The starting design was a nanobody (VHH) modelled against a DUF523 domain-containing protein from Pseudomonadota. All structures and outcomes described here are computed predictions, and none comes from a binding assay.

Target sequence: MTRGRDGVADAVVRPRLLVSACLLGEQVRYDGRRLPVDPSIARWAAAGVVVSCCPEVAGGLPVPRPAAEIAADGAVRCRDGRNVSAPFRRGAEAALALCRRHAIRLALLQERSPSCGVSRIYDGSFSGRLVAGSGVTAALLRRHGIRVFGPHQLREVAQALQSEAG

Starting nanobody: QVQLQESGGGLVQPGGSLRLSCIASGRTSSIFFMGWFRQVPGKERTFVSGILWNVGITYYVNSVKGRFTISRDRAKNTVYLQMNSLKPEDTAVYYCAAQVINRAGYYWGQGTQVTVSS

Here is the predicted structure of the unmutated complex.
């Protein structure tokens, strides 16, 4: 499908974009709710170019689960104070492994999540206050050279996918 | 942990129709994508059509758009490919594929032969 103009032969398709599973309408959120799916994201997924990842579930956390935020000391904690940093780290590493296995250099992640948050996260006080910052997975993928986009950057994702098509 | 079984292939004249089916079994609850690929001997397996499992949004490569229709029955864990106005160049082994959350790669069926003879 890389060009599709030829009309004679079908294109070889492979995954090129890691996407937060909740952006694909999957019930993986901490609250168990399903989000609407943007038509552009749905089209990429239906074309077979997406790998779906929920790092928190990949790290061993259930659905539903208590909400968590990144605290001032950098630990990821639930409202009751329980430290869930280890499953968050495991999930981030799983996401990186998926990217490396498929040579994926692009990721589209959900905002505000202590795992996937791209530019905004909650401040650790469970008060609804957002601060500039990245979730554990977003930060790890960036450190390893993966371009990370938020759900407000779909035009940029489309441009990046075209640049990689060949 | 996902097994896929295709059916519905066969021999058909140009202009004819076939309907392929693919039943998923095993750990199917995390499937987010199902689709169809096809392979001609000596060539790489190529994408034909896909469907985002829970939302139902579809995609078709240009060579089959308007002639093929993908659909699904979630209750039966089944994806279908209705193939109309078949041409000799549609002759291939057709493979069902699935992707699951948090897993790399595709799960594949064994394939079903479609032959469009002139």
């Amino acid at each position: 499908m890389t060009r599709g103009r030829d009309g004679v032969a079908d294109a070889v398709v492979r995954p090129r974009l890691l996407v937060s599973a909740c952006l694909l309408g999957e019930q993986v959120r901490y609250d168990g709710r399903r989000l609407p799916v943007d038509p552009s994201i749905a089209r990429w997924a239906a074309a077979g170019v997406v790998v779906s990842c929920c790092p928190e579930v990949a790290g061993g956390l259930p659905v539903p689960r208590p909400a968590a935020e990144i605290a001032a000391d950098g630990a990821v904690r639930c409202r009751d104070g329980r430290n869930v940093s280890a499953p968050f780290r495991r999930g981030a590493e799983a996401a990186l492994a998926l990217c490396r296995r498929h040579a994926i250099r692009l990721a589209l992640l959900q905002e505000r999540s202590p795992s996937c948050g791209v530019s905004r996260i909650y401040d650790g006080s469970f008060s609804g206050r957002l601060v500039a910052g990245s979730g554990v997975t977003a930060a790890l993928l960036r450190r390893h050279g993966i371009r990370v986009f938020g759900p407000h950057q779909l035009r940029e994702v489309a441009q990046a996918l075209q640049s990689e098509a060949g | 942990q996902v097994q896929l079984q295709e059916s519905g292939g066969g021999l058909v004249q140009p202009g004819g129709s076939l309907r392929l089916s693919c039943i998923a079994s095993g750990r199917t609850s995390s499937i987010f994508f199902m689709g169809w690929f096809r392979q001609v001997p000596g060539k790489e397996r190529t994408f034909v059509s896909g469907i985002l499992w829970n939302v139902g949004i579809t995609y078709y490569v240009n060579s089959v758009k308007g002639r093929f229709t993908i659909s699904r029955d979630r209750a039966k864990n089944t994806v279908y490919l209705q193939m109309n106005s078949l041409k000799p160049e549609d002759t291939a082994v057709y493979y069902c594929a699935a992707q699951v959350i948090n897993r790399a790669g595709y799960y594949w069926g064994q394939g079903t032969q479609v032959t469009v003879s002139s």

Residues are numbered sequentially along each chain, without an antibody numbering scheme.

The nanobody lay across a target helix and a neighboring strand. In CDR1, Phe32 rested on target Leu24, Val51 and Ser52, and Phe33 on target Ala46 and Gly48. In CDR2, Leu52, Ile57 and Tyr59 covered the helix between target Ala42 and Ala47, while Asn54 hydrogen-bonded to target Glu26. In CDR3, Gln99, Asn102 and Tyr106 bonded to the target backbone, and Ala104 and Gly105 met a second helix around target His102. Framework Phe47 touched target Val13 and Ala47.

Each mutant was made from, and compared with, the best design so far, called the incumbent.

## Mutant 1

Asn102→Tyr was computed to be about neutral, so the starting design remained the incumbent. Both residues paired backbone to backbone with target Ser52, bonded to the backbone of target Cys54 and touched target Ala58. Tyrosine also reached target Cys53, but the nanobody moved, gaining some contacts and losing those of Phe47. Main-chain pairing needs no particular side chain, which may explain the tolerance.

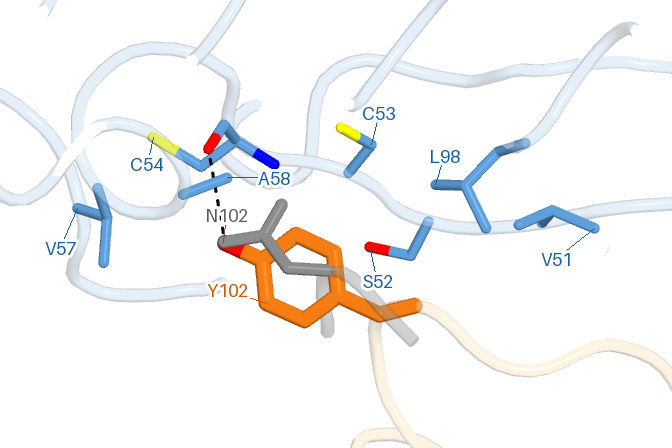
Asn102→Tyr near target Ser52, Cys53, Cys54 and Ala58, with the old side chain in gray, the new one in orange and target residues in blue. Only one of the repeated predictions is pictured each time, with dashes for its possible hydrogen bonds; the discussion ignores those that don't recur across predictions.

## Mutant 2

Gly50→Val, in CDR2, was computed to be strongly unfavorable. Glycine had only grazed target Ala46, whereas valine pressed against it. Meanwhile, the nanobody's Phe33 lost that same alanine, Phe47 lost target Ala47 and Val55 lost target Val37. The added side chain probably took up room that the helix needed to sit close.

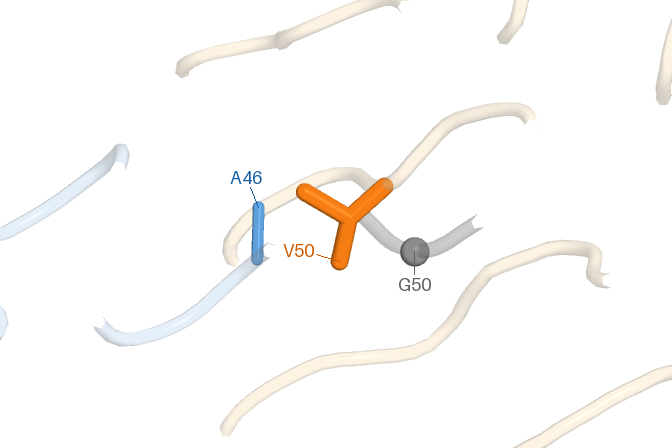
Gly50→Val beside target Ala46.

## Mutant 3

For Ile57→Lys, the computed effect was strongly unfavorable. Isoleucine had rested on target Ala42, but lysine found no lasting partner. The nanobody settled differently, with Phe47 leaving the target and Leu52 losing target Ala45. A flexible, positive side chain was probably a poor cover for a small nonpolar residue next to target Arg43.

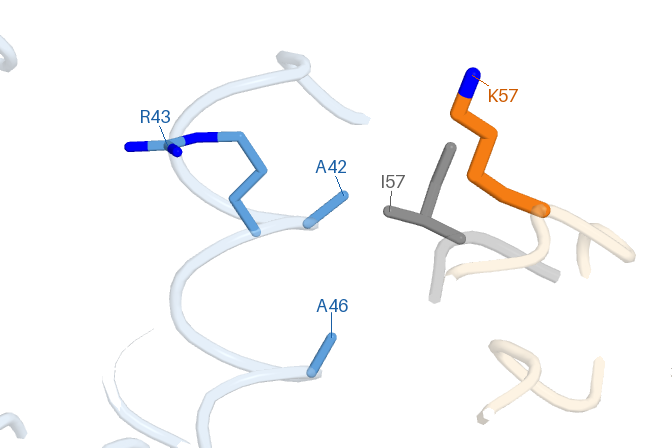
Ile57→Lys with target Ala42, Arg43 and Ala46.

## Mutant 4

Thr58→Trp was computed to be favorable and was carried forward in a new incumbent. Like threonine, tryptophan only brushed target Ala46, and the one change elsewhere was that the nanobody's Tyr59 lost target Arg43. The contacts did not explain the gain.

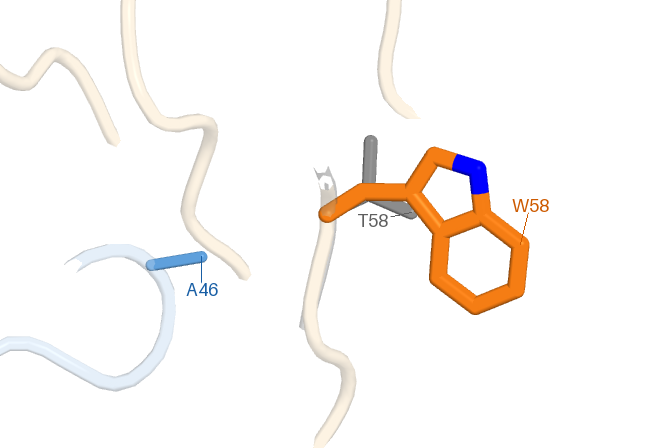
Thr58→Trp near target Ala46.

## Mutant 5

Phe32→Arg + Gly50→Lys + Ile51→Leu was computed to be strongly unfavorable. The mutant could not be placed reliably on the target, so its contacts were unknown. Phe32 had covered target Leu24 and the strand from Val50 to Ser52, while the nanobody's Gly50 and Ile51 had barely reached target Ala46. Charge on that largely nonpolar patch and bulk at position 50 were both plausible causes, but could not be separated.

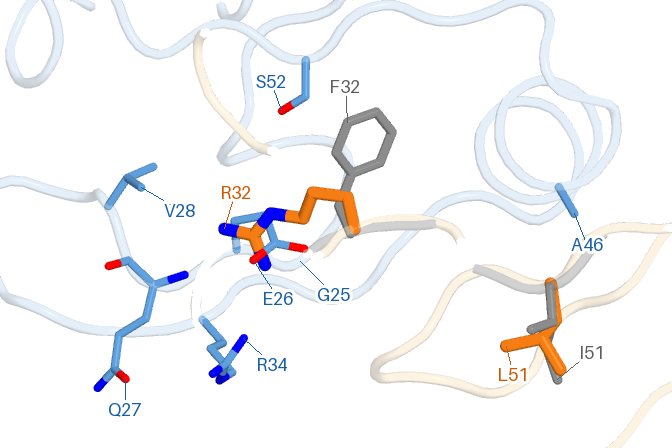
Phe32→Arg and Ile51→Leu, with the mutant laid onto the earlier pose, near target Gly25, Glu26, Ala46 and Ser52.

## Mutant 6

The combination Val55→Phe + Trp58→Leu + Arg103→Leu was computed to be unfavorable. Phe55 kept valine's contact with target Val37 and added target Gly25, but the nanobody's Leu52 lost target Ala45. Positions 58 and 103 stayed at the margin of the interface. Removing the recently added tryptophan may have contributed, although no mutation could be singled out.

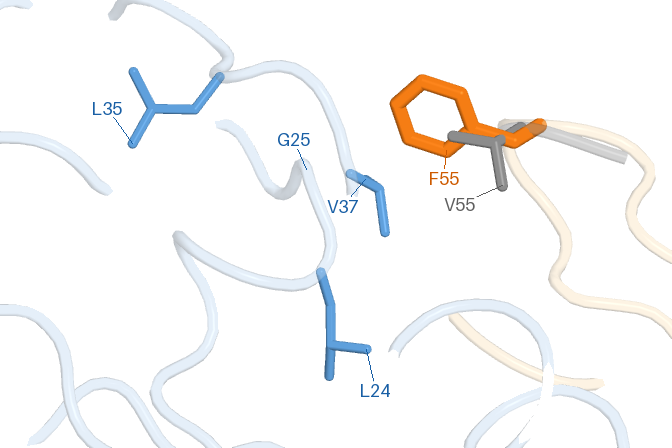
Val55→Phe among target Leu24, Gly25, Leu35 and Val37.

## Mutant 7

Tyr106→Val, at the end of CDR3, had an unfavorable computed effect. Tyrosine had lain against target Pro15 and hydrogen-bonded to the backbone of target Gly48. Valine, shorter and without a polar group, did neither. New contacts from the nanobody's Phe47, Val55 and Tyr59 apparently did not make up the loss.

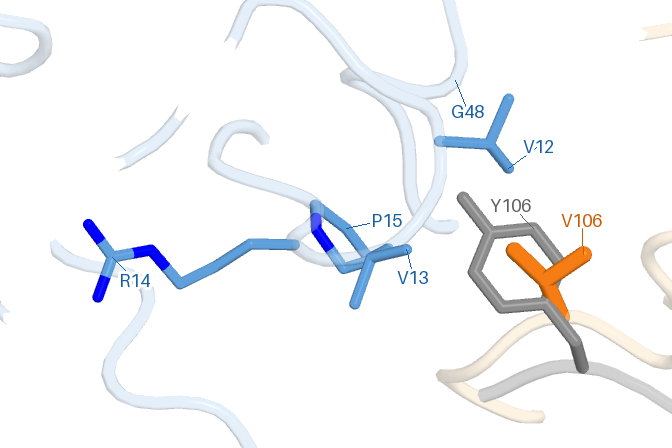
Tyr106→Val with target Val13, Pro15 and Gly48.

## Mutant 8

Tyr59→Phe was also computed to be unfavorable. The ring kept target Ala46 but exchanged Ala47 for Ala42 and Arg43 as the whole nanobody moved. Its Phe33 lost target Gly48, Phe47 lost target Ala47, and Arg74 came near the like-charged target Arg34. The tyrosine hydroxyl may have helped set the orientation, although it had shown no hydrogen bond to the target.

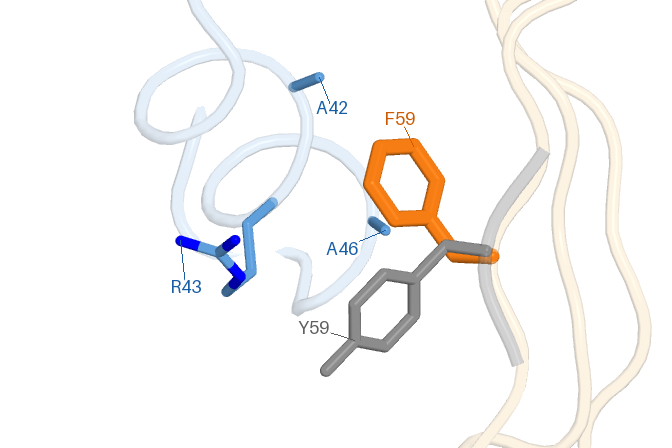
Tyr59→Phe by target Ala42, Arg43 and Ala46, with the old binder laid onto the new pose.

## Mutant 9

With Arg103→Tyr, the computed outcome was essentially unchanged, and the incumbent stood. Both side chains merely skimmed target Val51, Ser52 and Leu98. This CDR3 position seemed too peripheral for a switch from charged to aromatic to matter.

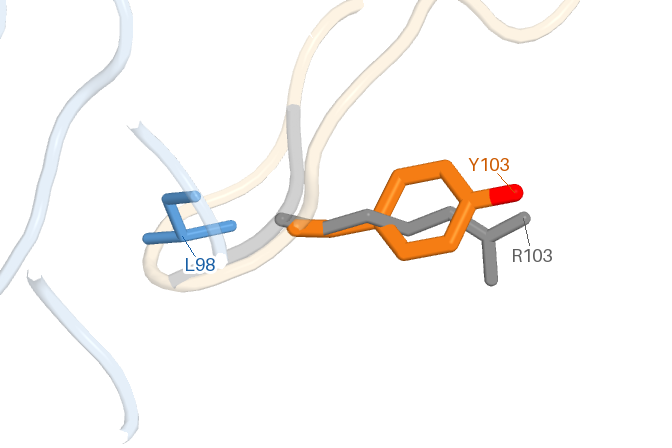
Arg103→Tyr near target Leu98.

## Mutant 10

Gly105→Ala was computed to be about neutral and was not retained. In this background, glycine and alanine each made only glancing contact with target His102. There appeared to be room for a methyl group, but nothing for it to gain.

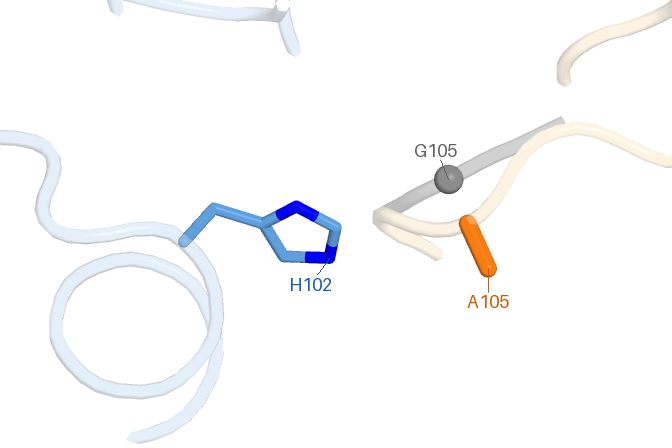
Gly105→Ala beside target His102.

## Mutant 11

Tyr106→Thr was computed to be strongly unfavorable. Threonine gave up the contact with target Pro15 and the bond to target Gly48, and only grazed target Val13. The nanobody's Gln99 also lost its bond to the backbone of target Val50. Together with the valine mutant, this suggested that the position needed tyrosine's reach, since a hydroxyl on a short side chain was no substitute.

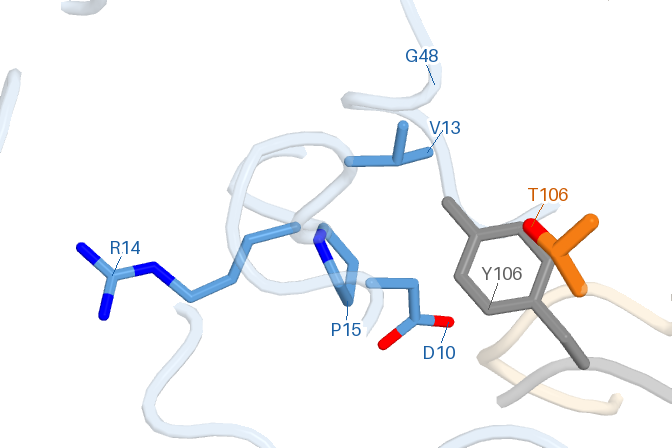
Tyr106→Thr with target Val13, Arg14, Pro15 and Gly48.

## Mutant 12

The computed effect of Asn54→Ser was favorable, and this mutant became the incumbent, keeping Trp58. Asparagine had hydrogen-bonded to target Glu26. Serine instead bonded to the backbone of target Leu24 and lay against Gly25, while the nanobody's Leu52 gained contact with that leucine. The shorter side chain probably let CDR2 approach more closely and engage a main-chain group, typically less mobile than a glutamate side chain.

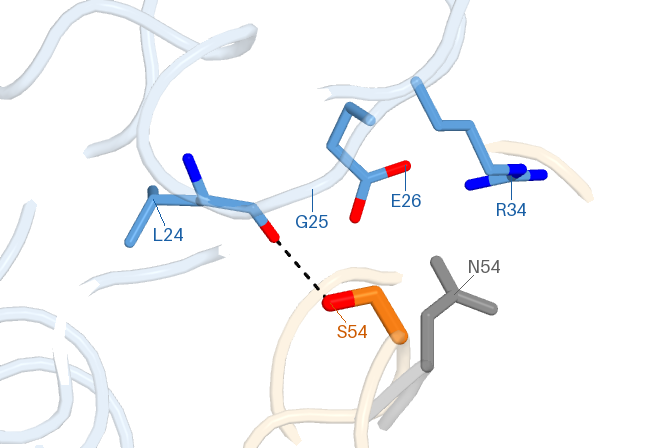
Asn54→Ser with target Leu24, Gly25, Glu26 and Arg34.

## Mutant 13

Phe33→Asn + Ile57→Tyr + Trp58→Thr was computed to be favorable, and all three were carried forward with Ser54. Asn33 replaced phenylalanine's contacts at target Ala46 and Gly48 with a hydrogen bond to the backbone of target Ala45. Tyr57 kept target Ala42 and extended to Arg43, whose long side chain can lie along an aromatic ring. Position 58, back to its original threonine, remained marginal.

Elsewhere, the nanobody's Phe32 gained target Glu26, while framework Arg38 and Ser63 lost their polar links to target Asp10. The new backbone bond and wider cover of the helix were both plausible benefits, but neither was tested alone.

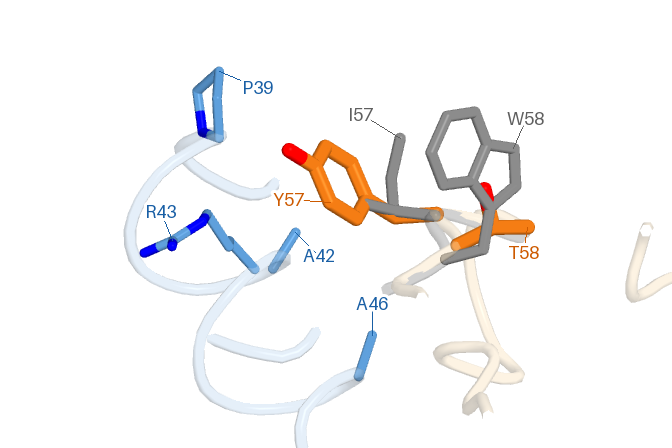
Ile57→Tyr and Trp58→Thr along target Pro39, Ala42, Arg43 and Ala46.

## Mutant 14

Gly50→Thr + Tyr57→Asn + Tyr59→Asp gave a strongly unfavorable computed result. Thr50 pressed on target Ala46 and bonded to its backbone, and Asp59 formed a salt bridge with target Arg5. However, Asn57 lost target Arg43, Asp59 kept only Ala46 of the earlier helix contacts, and Phe32 lost target Val50 and Val51. The new polar bonds apparently could not offset the combination of removing two rings and filling position 50.

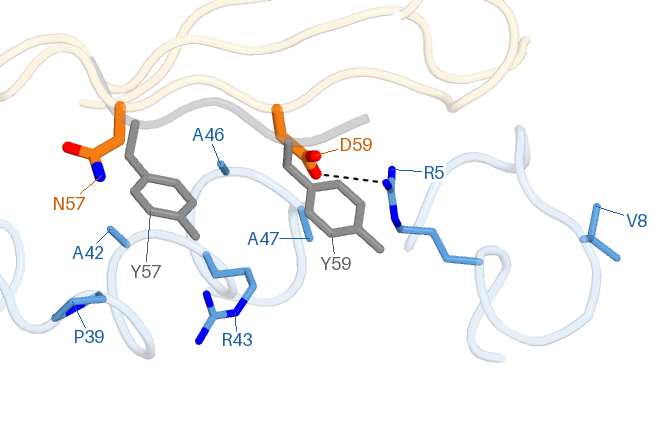
Tyr59→Asp and Tyr57→Asn with target Arg5, Ala42, Arg43, Ala46 and Ala47.

## Mutant 15

Gly50→Val, made in the current incumbent, was again computed to be strongly unfavorable. Valine pushed against target Ala46 and the nanobody was displaced. Its Phe32 lost target Val50 and Val51, and Asn33 lost the bond to target Ala45. A large penalty in two backgrounds supported the inference that the helix left no room for a branched side chain here.

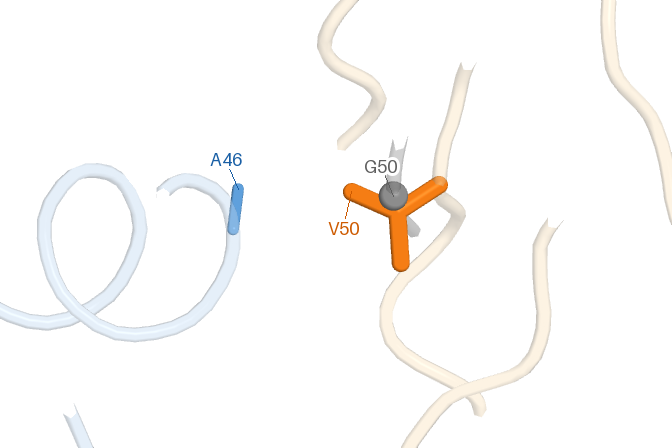
Gly50→Val next to target Ala46.

## Mutant 16

Ile51→Leu made no appreciable computed difference and was not adopted. Both isomers had only slight contact with target Ala46. This tolerance suggested that the arginine or lysine, more than the leucine, had disrupted mutant 5.

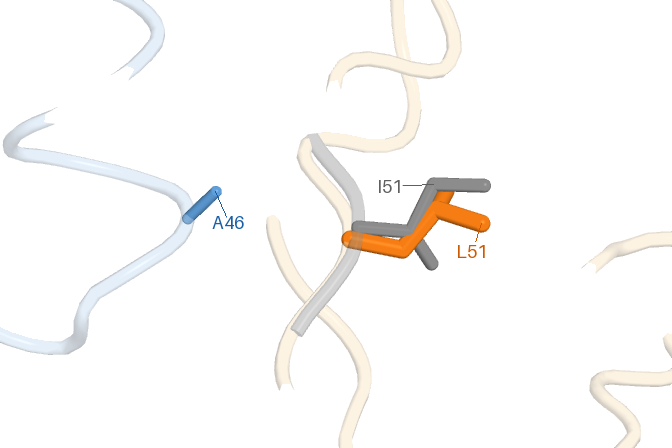
Ile51→Leu near target Ala46.

## Mutant 17

Leu52→Phe + Tyr59→Lys + Gly105→Ala was computed to be unfavorable. Phe52 added target Leu24 and Val37 to leucine's contacts, but nearby Ser54 lost its bond to the Leu24 backbone, perhaps through crowding. Lys59 kept target Ala46 and Ala47 while losing Val8 and Arg43. Ala105 lacked the backbone bond to target His102 that glycine made in this incumbent. Alanine had been neutral earlier, which pointed tentatively to the other two mutations.

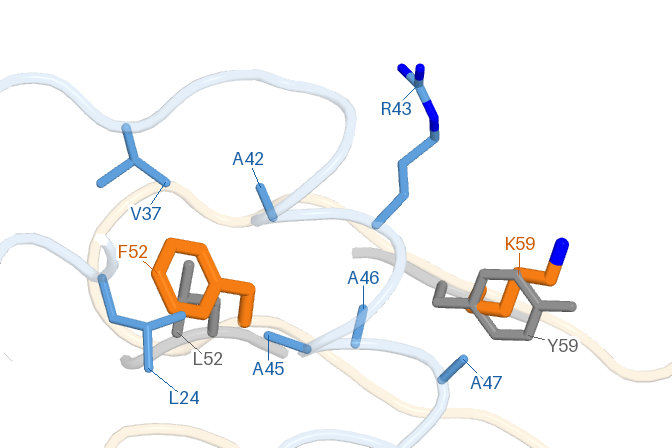
Leu52→Phe and Tyr59→Lys with target Leu24, Val37, Arg43, Ala46 and Ala47.

## Mutant 18

For Leu52→Ile + Tyr59→Trp + Gly105→Ser, the computed outcome was strongly unfavorable. Ile52 added target Ala46, and Trp59 kept tyrosine's helix contacts but lost target Val8. Ser105 no longer held target His102, adjacent Ala104 lost target Arg101, and the nanobody's Phe32 lost target Val51. A looser CDR3 may have contributed, but the loss could not be assigned to one mutation.

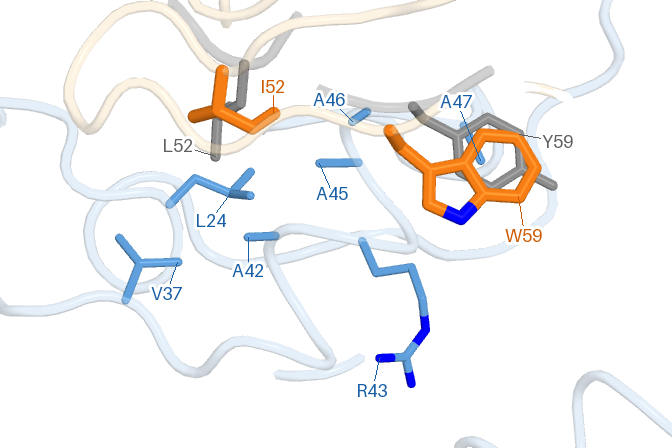
Tyr59→Trp and Leu52→Ile along target Ala42, Arg43, Ala45, Ala46 and Ala47.

## The final design and what the target prefers

The best design overall was mutant 13, which differed from the start by Phe33→Asn + Asn54→Ser + Ile57→Tyr. It was computed to be far more favorable than the starting design, with a confidently predicted interface.

Final nanobody: QVQLQESGGGLVQPGGSLRLSCIASGRTSSIFNMGWFRQVPGKERTFVSGILWSVGYTYYVNSVKGRFTISRDRAKNTVYLQMNSLKPEDTAVYYCAAQVINRAGYYWGQGTQVTVSS

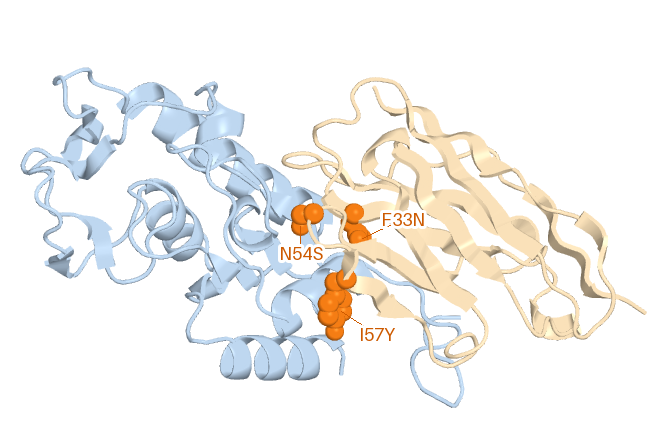
The final complex, with the target in pale blue, the nanobody in pale orange and side chains that differ from the start as orange spheres.

The predictions favored close, uncharged cover of the target helix from Ala42 to Ala47. On the nanobody, this meant Leu52, Tyr57 and Tyr59, with Gly50 leaving room for target Ala46. Phe32 covered the adjoining patch at target Leu24 and Val50 to Ser52. Support for Phe32, Leu52 and Tyr57 came only from contacts and combined mutations.

They also favored polar groups placed to reach the target backbone: a small serine at nanobody position 54 for target Leu24, a long tyrosine at 106 for target Gly48 and, as part of a combination, asparagine at 33 for target Ala45. The nanobody's Gln99 and the main chain at 102 held the target strand. Positions 51, 102, 103 and 105 each tolerated a substitution without benefit.

The changes to avoid, by these predictions, were added bulk at nanobody position 50, lysine at 57, short side chains at 106 and replacement of Tyr59, even by phenylalanine. A new contact or salt bridge was no sign of improvement when it came at the expense of the existing fit.